Researcher: The target is a lysozyme inhibitor LprI-like N-terminal domain-containing protein from Rhodobacterales.

Target sequence: MKRLLAAMLCAFCVPSAVFSDPATECGGSSQVEIGACVAETLERVDLTVDIYLGFAMRAAEALDEITGRSSAVPALDAGQAAWSAYRDAHCDYVGATFGGGSGTAIGVDSCKIKLGRDRAEDLMRYAQ

Starting nanobody, numbered sequentially: QVQLVESGGGLVQAGGSLRLSCAASRSLLFFLSMGWYRQAPGKQRELVADIRLSRKTNYADSVKGRFTIARDNAKNTAYLQMNSLKPEDTAVYYCNARKSPGGGNSLWGQGTQVTVSS

Folding the sequences together gives this model.
């Protein structure tokens, strides 16, 4: 019984997915350099979200035209608005967890990068 | 041809508020960003605020906390709410729409005058 329970626990021991931390991806030697790199990375991620959203919007428009329904475009637009508001509010909370300490801006931008990458991946599924 | 038409400018006392509107003749969903620029006499045109398709916003430092940009895609309209206006906000305000980050296919409105008296 103890051996079976241990085996079942080990069978679910999946290696933790290594999610790149944006600050670690940046190779700067100071917080000023890391902060600049993370800010530039966030700008590129935000542009990627814009581009993939544009492709997904064109696909949604084509679907609504084929079906004769006004449903996919408004739903994608509303979802994007909600996602953007969620990212801002959540990353403001992440910033608050620093208690006014150093690295707050890097922490906020890193939070936005991670959620932006997830959003871009989701949007890519609907870009075709 | 897409046309952008600004409205909502005028004369206002310092500390007052105005709301600018930019109506587009086509859906705003086809533009990467919508924004507002301003130009005072003898000065270069400068970015005031923009809002991307993704809803990411960007503001000039001089207007942060006082101005808010928004888009209403159902009405094909972008808005600039301007609060706590100062005489240095006096300018012609231009609506801008861009399809790419490089500025290609930029479209401009004709502008609306904002005058803030002391």
């Amino acid at each position: 019984m103890k051996r079976l329970l241990a085996a079942m626990l080990c069978a679910f021991c999946v290696p933790s997915a290594v999610f790149s931390d944006p600050a670690t991806e940046c190779g700067g030697s100071s917080q000023v350099e890391i902060g600049a790199c993370v800010a530039e990375t966030l700008e590129r991620v935000d542009l990627t979200v814009d581009i993939y959203l544009g492709f997904a919007m064109r696909a949604a428009e084509a679907l609504d035209e084929i079906t004769g329904r006004s449903s996919a475009v408004p739903a994608l637009d509303a979802g994007q608005a909600a996602w953007s508001a969620y990212r801002d509010a959540h990353c403001d909370y992440v910033g608050a967890t620093f208690g006014g300490g150093s690295g707050t801006a890097i922490g906020v931008d890193s939070c936005k990068i991670k959620l932006g990458r997830d959003r871009a991946e989701d949007l890519m599924r609907y870009a075709q | 041809q897409v046309q952008l038409v600004e409205s909502g400018g005028g004369l206002v006392q310092a500390g007052g508020s105005l709301r600018l509107s930019c109506a587009a003749s086509r859906s705003l969903l086809f533009f990467l960003s919508m924004g507002w620029y301003r130009q005072a006499p003898g000065k270069q045109r400068e970015l005031v605020a923009d809002i991307r398709l993704s809803r990411k916003t960007n503001y000039a430092d001089s207007v942060k906390g006082r101005f808010t940009i928004a888009r209403d895609n159902a009405k094909n309209t972008a808005y600039l709410q301007m609060n706590s206006l100062k005489p240095e906000d006096t300018a012609v305000y231009y609506c801008n729409a861009r399809k790419s980050p490089g500025g290609g296919n930029s479209l401009w409105g004709q502008g609306t005058q904002v005058t803030v008296s002391s």

Every structure and outcome here comes from computation, and nothing is measured.

Does the K99L variant hold on to the target more tightly?

Modeller: Seemingly not; its predicted grip loosens sharply. The binder's Lys99, in CDR3, has no stable contact with the target, yet with leucine there is no reliable binding pose. The contacts don't explain this.

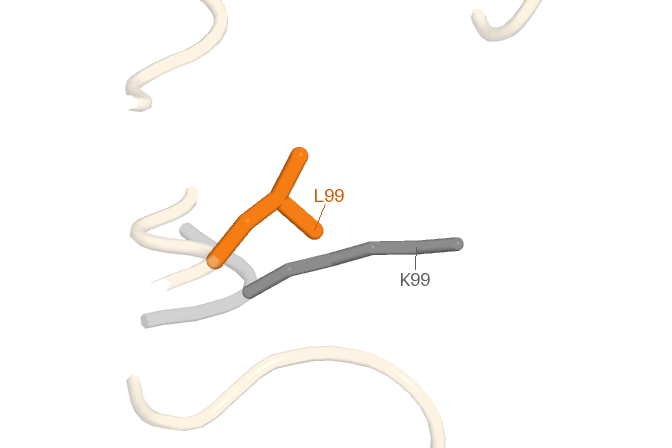
K99L, with no target residue near enough to draw; close-ups show old side chains in gray, new ones in orange and target residues in blue. Each close-up shows one of several predicted models, with close polar atoms joined by dashes; the text goes by what most predictions agree on, which may be fewer bonds.

Researcher: I'd welcome your opinion on whether S54N pushes affinity up or down.

Modeller: Far down, by prediction. The binder's Ser54, in CDR2, hydrogen-bonds to the target's Asp50 and makes backbone hydrogen bonds to Asp50 and Gln80. Asparagine leaves no dependable pose. It is polar too, but may be too large for this spot.

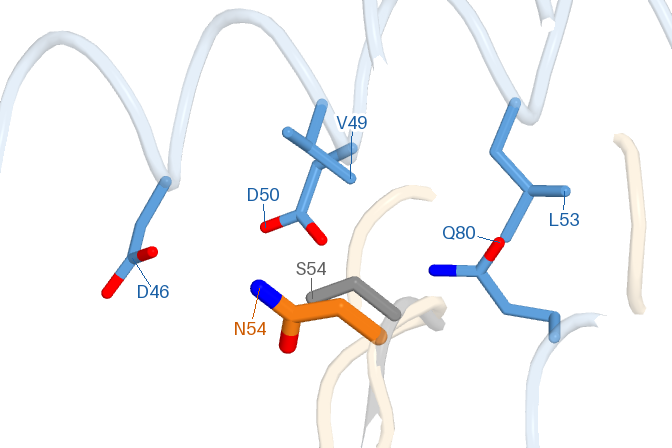
S54N with target Asp46, Asp50 and Gln80.

Researcher: Is L53F deleterious to binding?

Modeller: Yes, it is predicted to be very deleterious. The binder's Leu53, in CDR2, rests against the target's own Leu53, and with phenylalanine the complex becomes uncertain. A flat, rigid ring probably fits this hydrophobic contact less well than a branched chain.

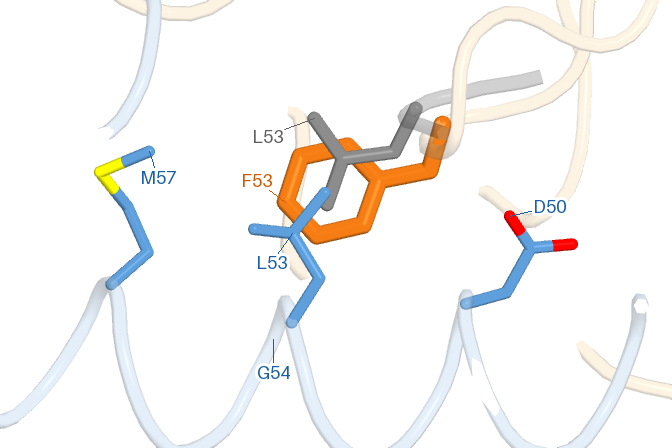
L53F with target Leu53, Gly54 and Met57.

Researcher: For binding, is the F30Y variant an upgrade or a downgrade?

Modeller: A predicted upgrade, so it is carried forward. The binder's Phe30, in CDR1, leans on the target's Glu61, while tyrosine only grazes it. A hydroxyl may suit that acidic neighbour, although these contacts don't account for the gain.

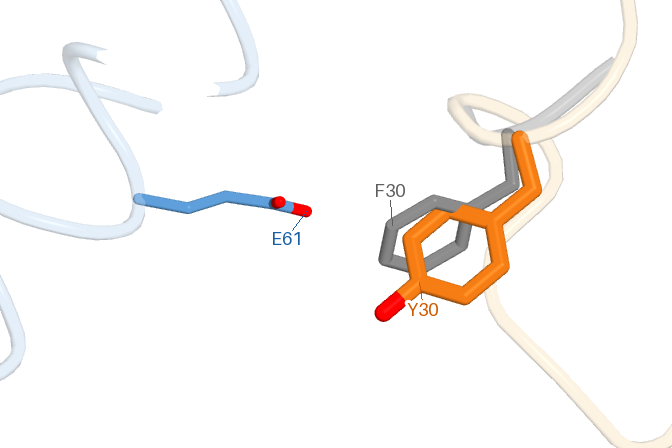
F30Y with target Glu61.

Researcher: With Tyr30 in place, does S54N tighten the hold?

Modeller: Seemingly not; the modelled grip is much weaker. Serine keeps its bonds to the target's Asp50 and Gln80 and also nestles against Asp50, whereas asparagine again gives no trustworthy pose.

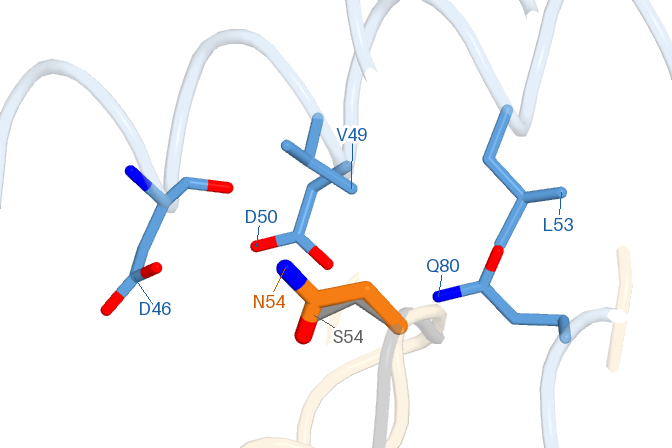
S54N laid onto the earlier design's pose, with target Asp50 and Gln80.

Researcher: Would you say L29I moves affinity up or down?

Modeller: Up, the predictions say, and it joins F30Y. At this CDR1 position, both leucine and isoleucine lie against the target's Met57, and the binder's Tyr30 now hydrogen-bonds to the target's Glu61. Isoleucine branches nearer the backbone, which may settle the loop so that the tyrosine can reach.

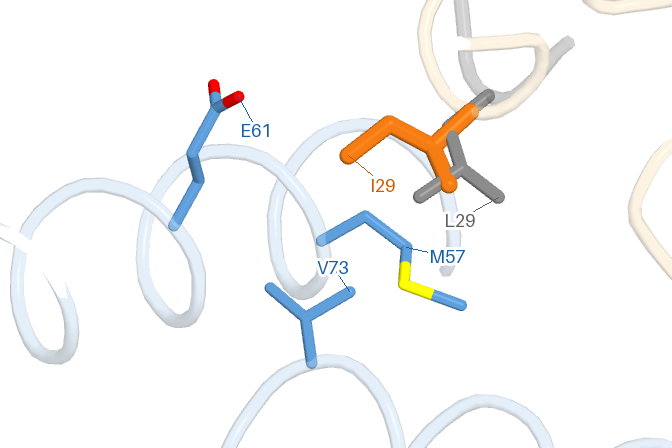
L29I with target Met57, Glu61 and Val73.

Researcher: Does L32F harm binding?

Modeller: No; it is computed to be advantageous, and it stays. The binder's residue 32, in CDR1, presses against the target's Asp50 before and after. The binder's Ser54 loses its backbone hydrogen bond to Asp50, so perhaps the broader ring covers enough surface to outweigh that.

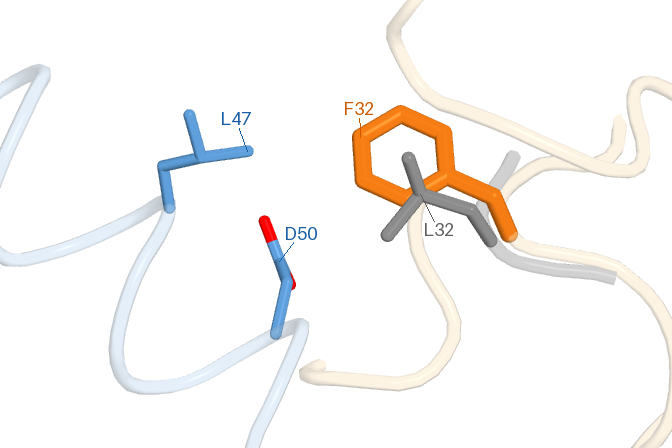
L32F with target Leu47 and Asp50.

Researcher: The best design so far carries L29I+F30Y+L32F. Is adding L53Y an upgrade or a downgrade?

Modeller: A large predicted downgrade. The binder's leucine touches the target's Leu53 and Met57, while tyrosine touches Leu53 and Gly54. The binder's Ser54 regains its backbone bond to Asp50, but its Ile29 also leaves Met57. With the phenylalanine result, this suggests that a ring here disrupts the hydrophobic packing.

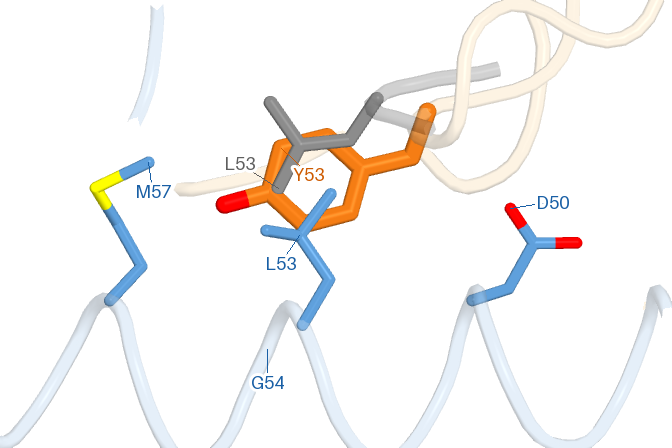
L53Y with target Leu53, Gly54 and Met57.

Researcher: Does the S54R variant grip more tightly?

Modeller: Seemingly not; predicted binding falls steeply. Serine's hydrogen bonds to the target's Asp50 and Gln80 give way to an uncertain pose. Arginine's charge could suit the acids nearby, but its bulk probably matters more.

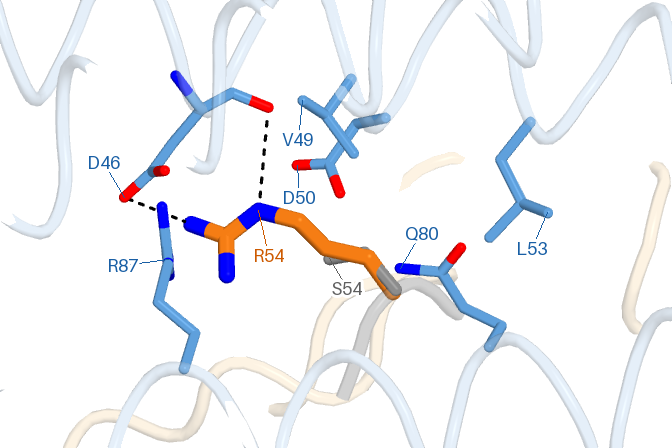
S54R with target Asp46, Asp50, Gln80 and Arg87.

Researcher: What is your view of K56Y: affinity up or down?

Modeller: Well down, in the model. The binder's Lys56, in CDR2, forms salt bridges with the target's Glu43 and Asp46 and lies along Asp46. Tyrosine merely brushes Asp46, the pose shifts, and the binder's Arg52 loses its bridge to Glu43. This acidic patch appears to need the positive charge.

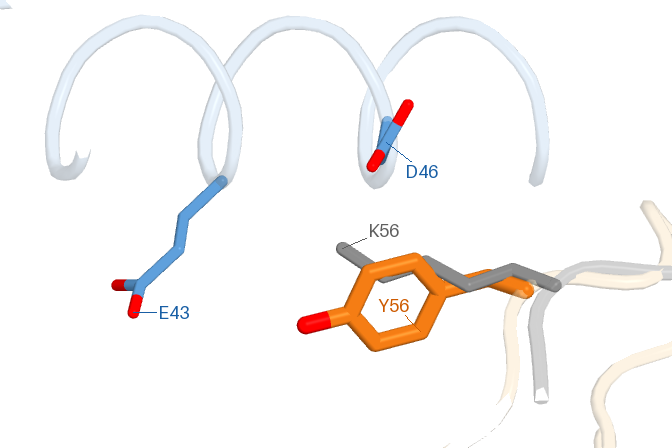
K56Y with target Glu43 and Asp46.

Researcher: Is S54N deleterious now that Ile29 and Phe32 are present?

Modeller: Yes, strongly so by prediction. Asparagine keeps serine's bonds to the target's Asp50 and Gln80, adds packing and a backbone bond with Asp50, and hydrogen-bonds to the backbone of Asp46. But the pose shifts, and the binder's Tyr30 replaces Ile29 against the target's Met57. Extra local bonds apparently don't repay the cost of accommodating a larger residue.

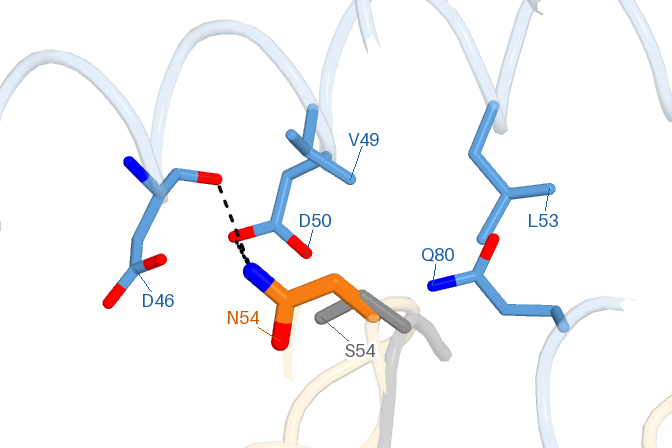
S54N with target Asp46, Asp50 and Gln80.

Researcher: Is the R52E variant an upgrade or a downgrade?

Modeller: A severe downgrade is expected. The binder's Arg52, in CDR2, forms salt bridges with the target's Glu43 and Asp50 and sits against Asp50. Glutamate yields no credible pose, presumably because attraction turns into repulsion.

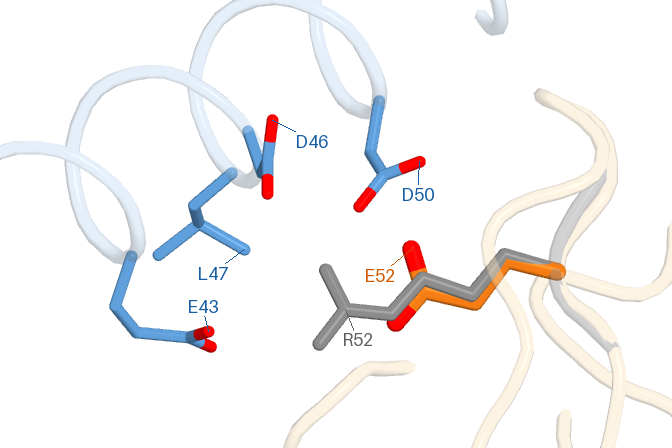
R52E laid onto the earlier design's pose, with target Glu43, Asp46 and Asp50.

Researcher: Does P101L give a firmer hold?

Modeller: Seemingly not; the computed hold is far looser. The binder's Pro101, in CDR3, rests on the target's Leu47. Leucine instead meets the target's Asp46, Val49, Trp83 and Arg87, in a different pose. Proline's rigid ring may shape the loop for the original fit.

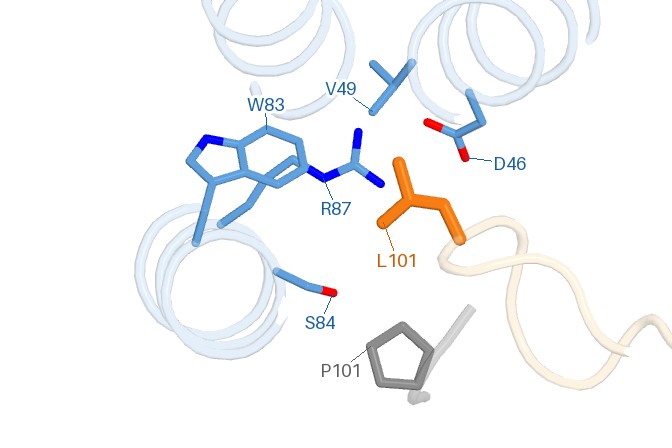
P101L, with the old binder laid onto the new pose, beside target Asp46, Val49, Trp83 and Arg87.

Researcher: And does G103P push affinity up or down?

Modeller: Neither direction, the predictions suggest, so glycine remains. Neither residue makes lasting contact with the target from this CDR3 position, and stiffening the backbone here seems to matter little.

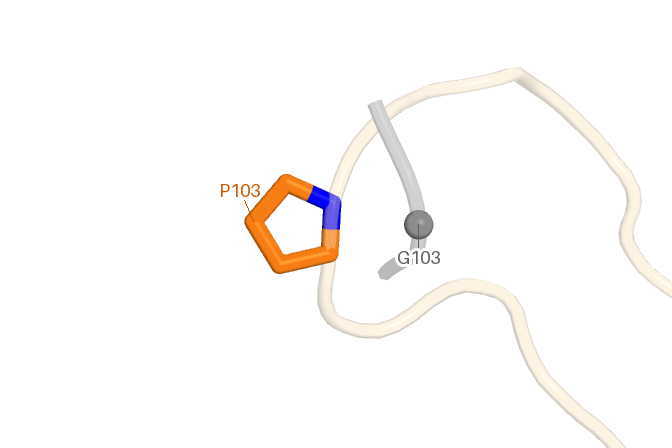
G103P, with no target residue near enough to draw.

Researcher: Is R55Y deleterious?

Modeller: No; it is predicted to be advantageous, and it is kept. The binder's Arg55, in CDR2, has a salt bridge to the target's Asp77 and contacts Ala81 and Ser84. Tyrosine hydrogen-bonds to Asp77 and lies across Asp77, Gln80 and Ala81. A ring spread along that helix, with a polar link retained, plausibly outweighs the lost charge.

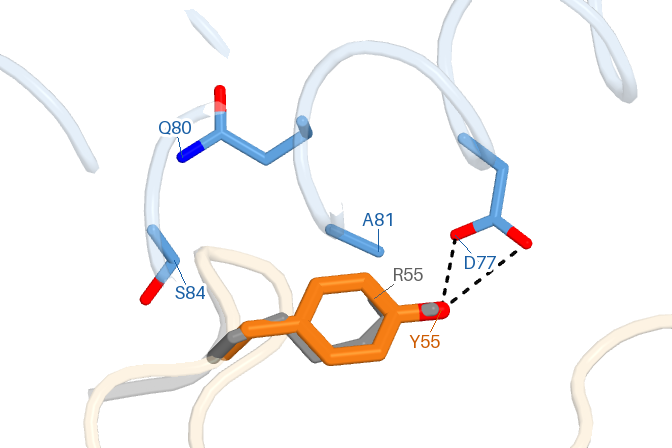
R55Y with target Asp77, Gln80, Ala81 and Ser84.

Researcher: On top of that, is R52Y an upgrade or a downgrade?

Modeller: A major predicted downgrade. Arginine's salt bridges to the target's Glu43 and Asp50 go, and no convincing pose remains. Since neutral tyrosine and acidic glutamate both fare badly, the positive charge itself probably matters.

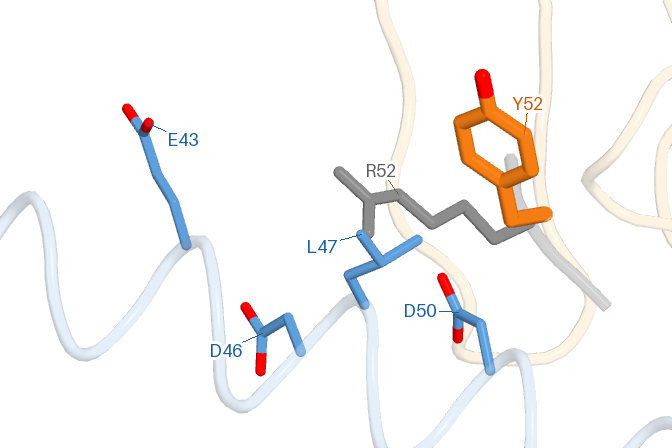
R52Y with target Glu43, Asp46 and Asp50.

Researcher: Which design is best overall?

Modeller: The L29I+F30Y+L32F+R55Y variant, which is predicted to bind far better than the starting nanobody, with a confidently modelled interface.

Its sequence: QVQLVESGGGLVQAGGSLRLSCAASRSLIYFFSMGWYRQAPGKQRELVADIRLSYKTNYADSVKGRFTIARDNAKNTAYLQMNSLKPEDTAVYYCNARKSPGGGNSLWGQGTQVTVSS

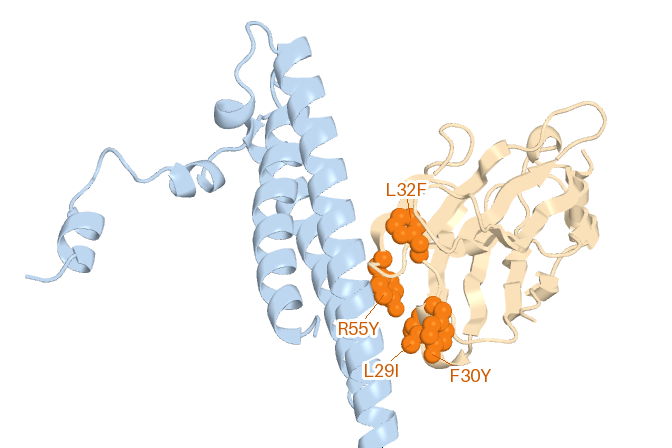
The final complex, with the target pale blue, the binder pale orange and the side chains that differ from the start as orange spheres.

Researcher: What does this target want from a binder?

Modeller: The predictions favor positive side chains facing its acidic helical surface, with the binder's Arg52 bridging Glu43 and Asp50, and Lys56 bridging Glu43 and Asp46. Between them, the binder does best with aliphatic Leu53 against the target's Leu53, a small Ser54 bonding to Asp50 and Gln80, and Tyr55 combining packing with a hydrogen bond to Asp77. The framework's Asn73 also bonds to Asp77, though it is never varied.

In CDR1, they favor the binder's Ile29 against Met57 and Glu61, Tyr30 hydrogen-bonded to Glu61, and Phe32 over Leu47 and Asp50. In CDR3, they favor keeping Pro101 on the target's Leu47, and keeping Lys99 despite its lack of steady contact.

They argue against removing the binder's charge at 52 or 56, placing a ring at 53, enlarging 54, or putting leucine at 99 or 101. Every variant that moves the pose fares much worse, even when it gains contacts.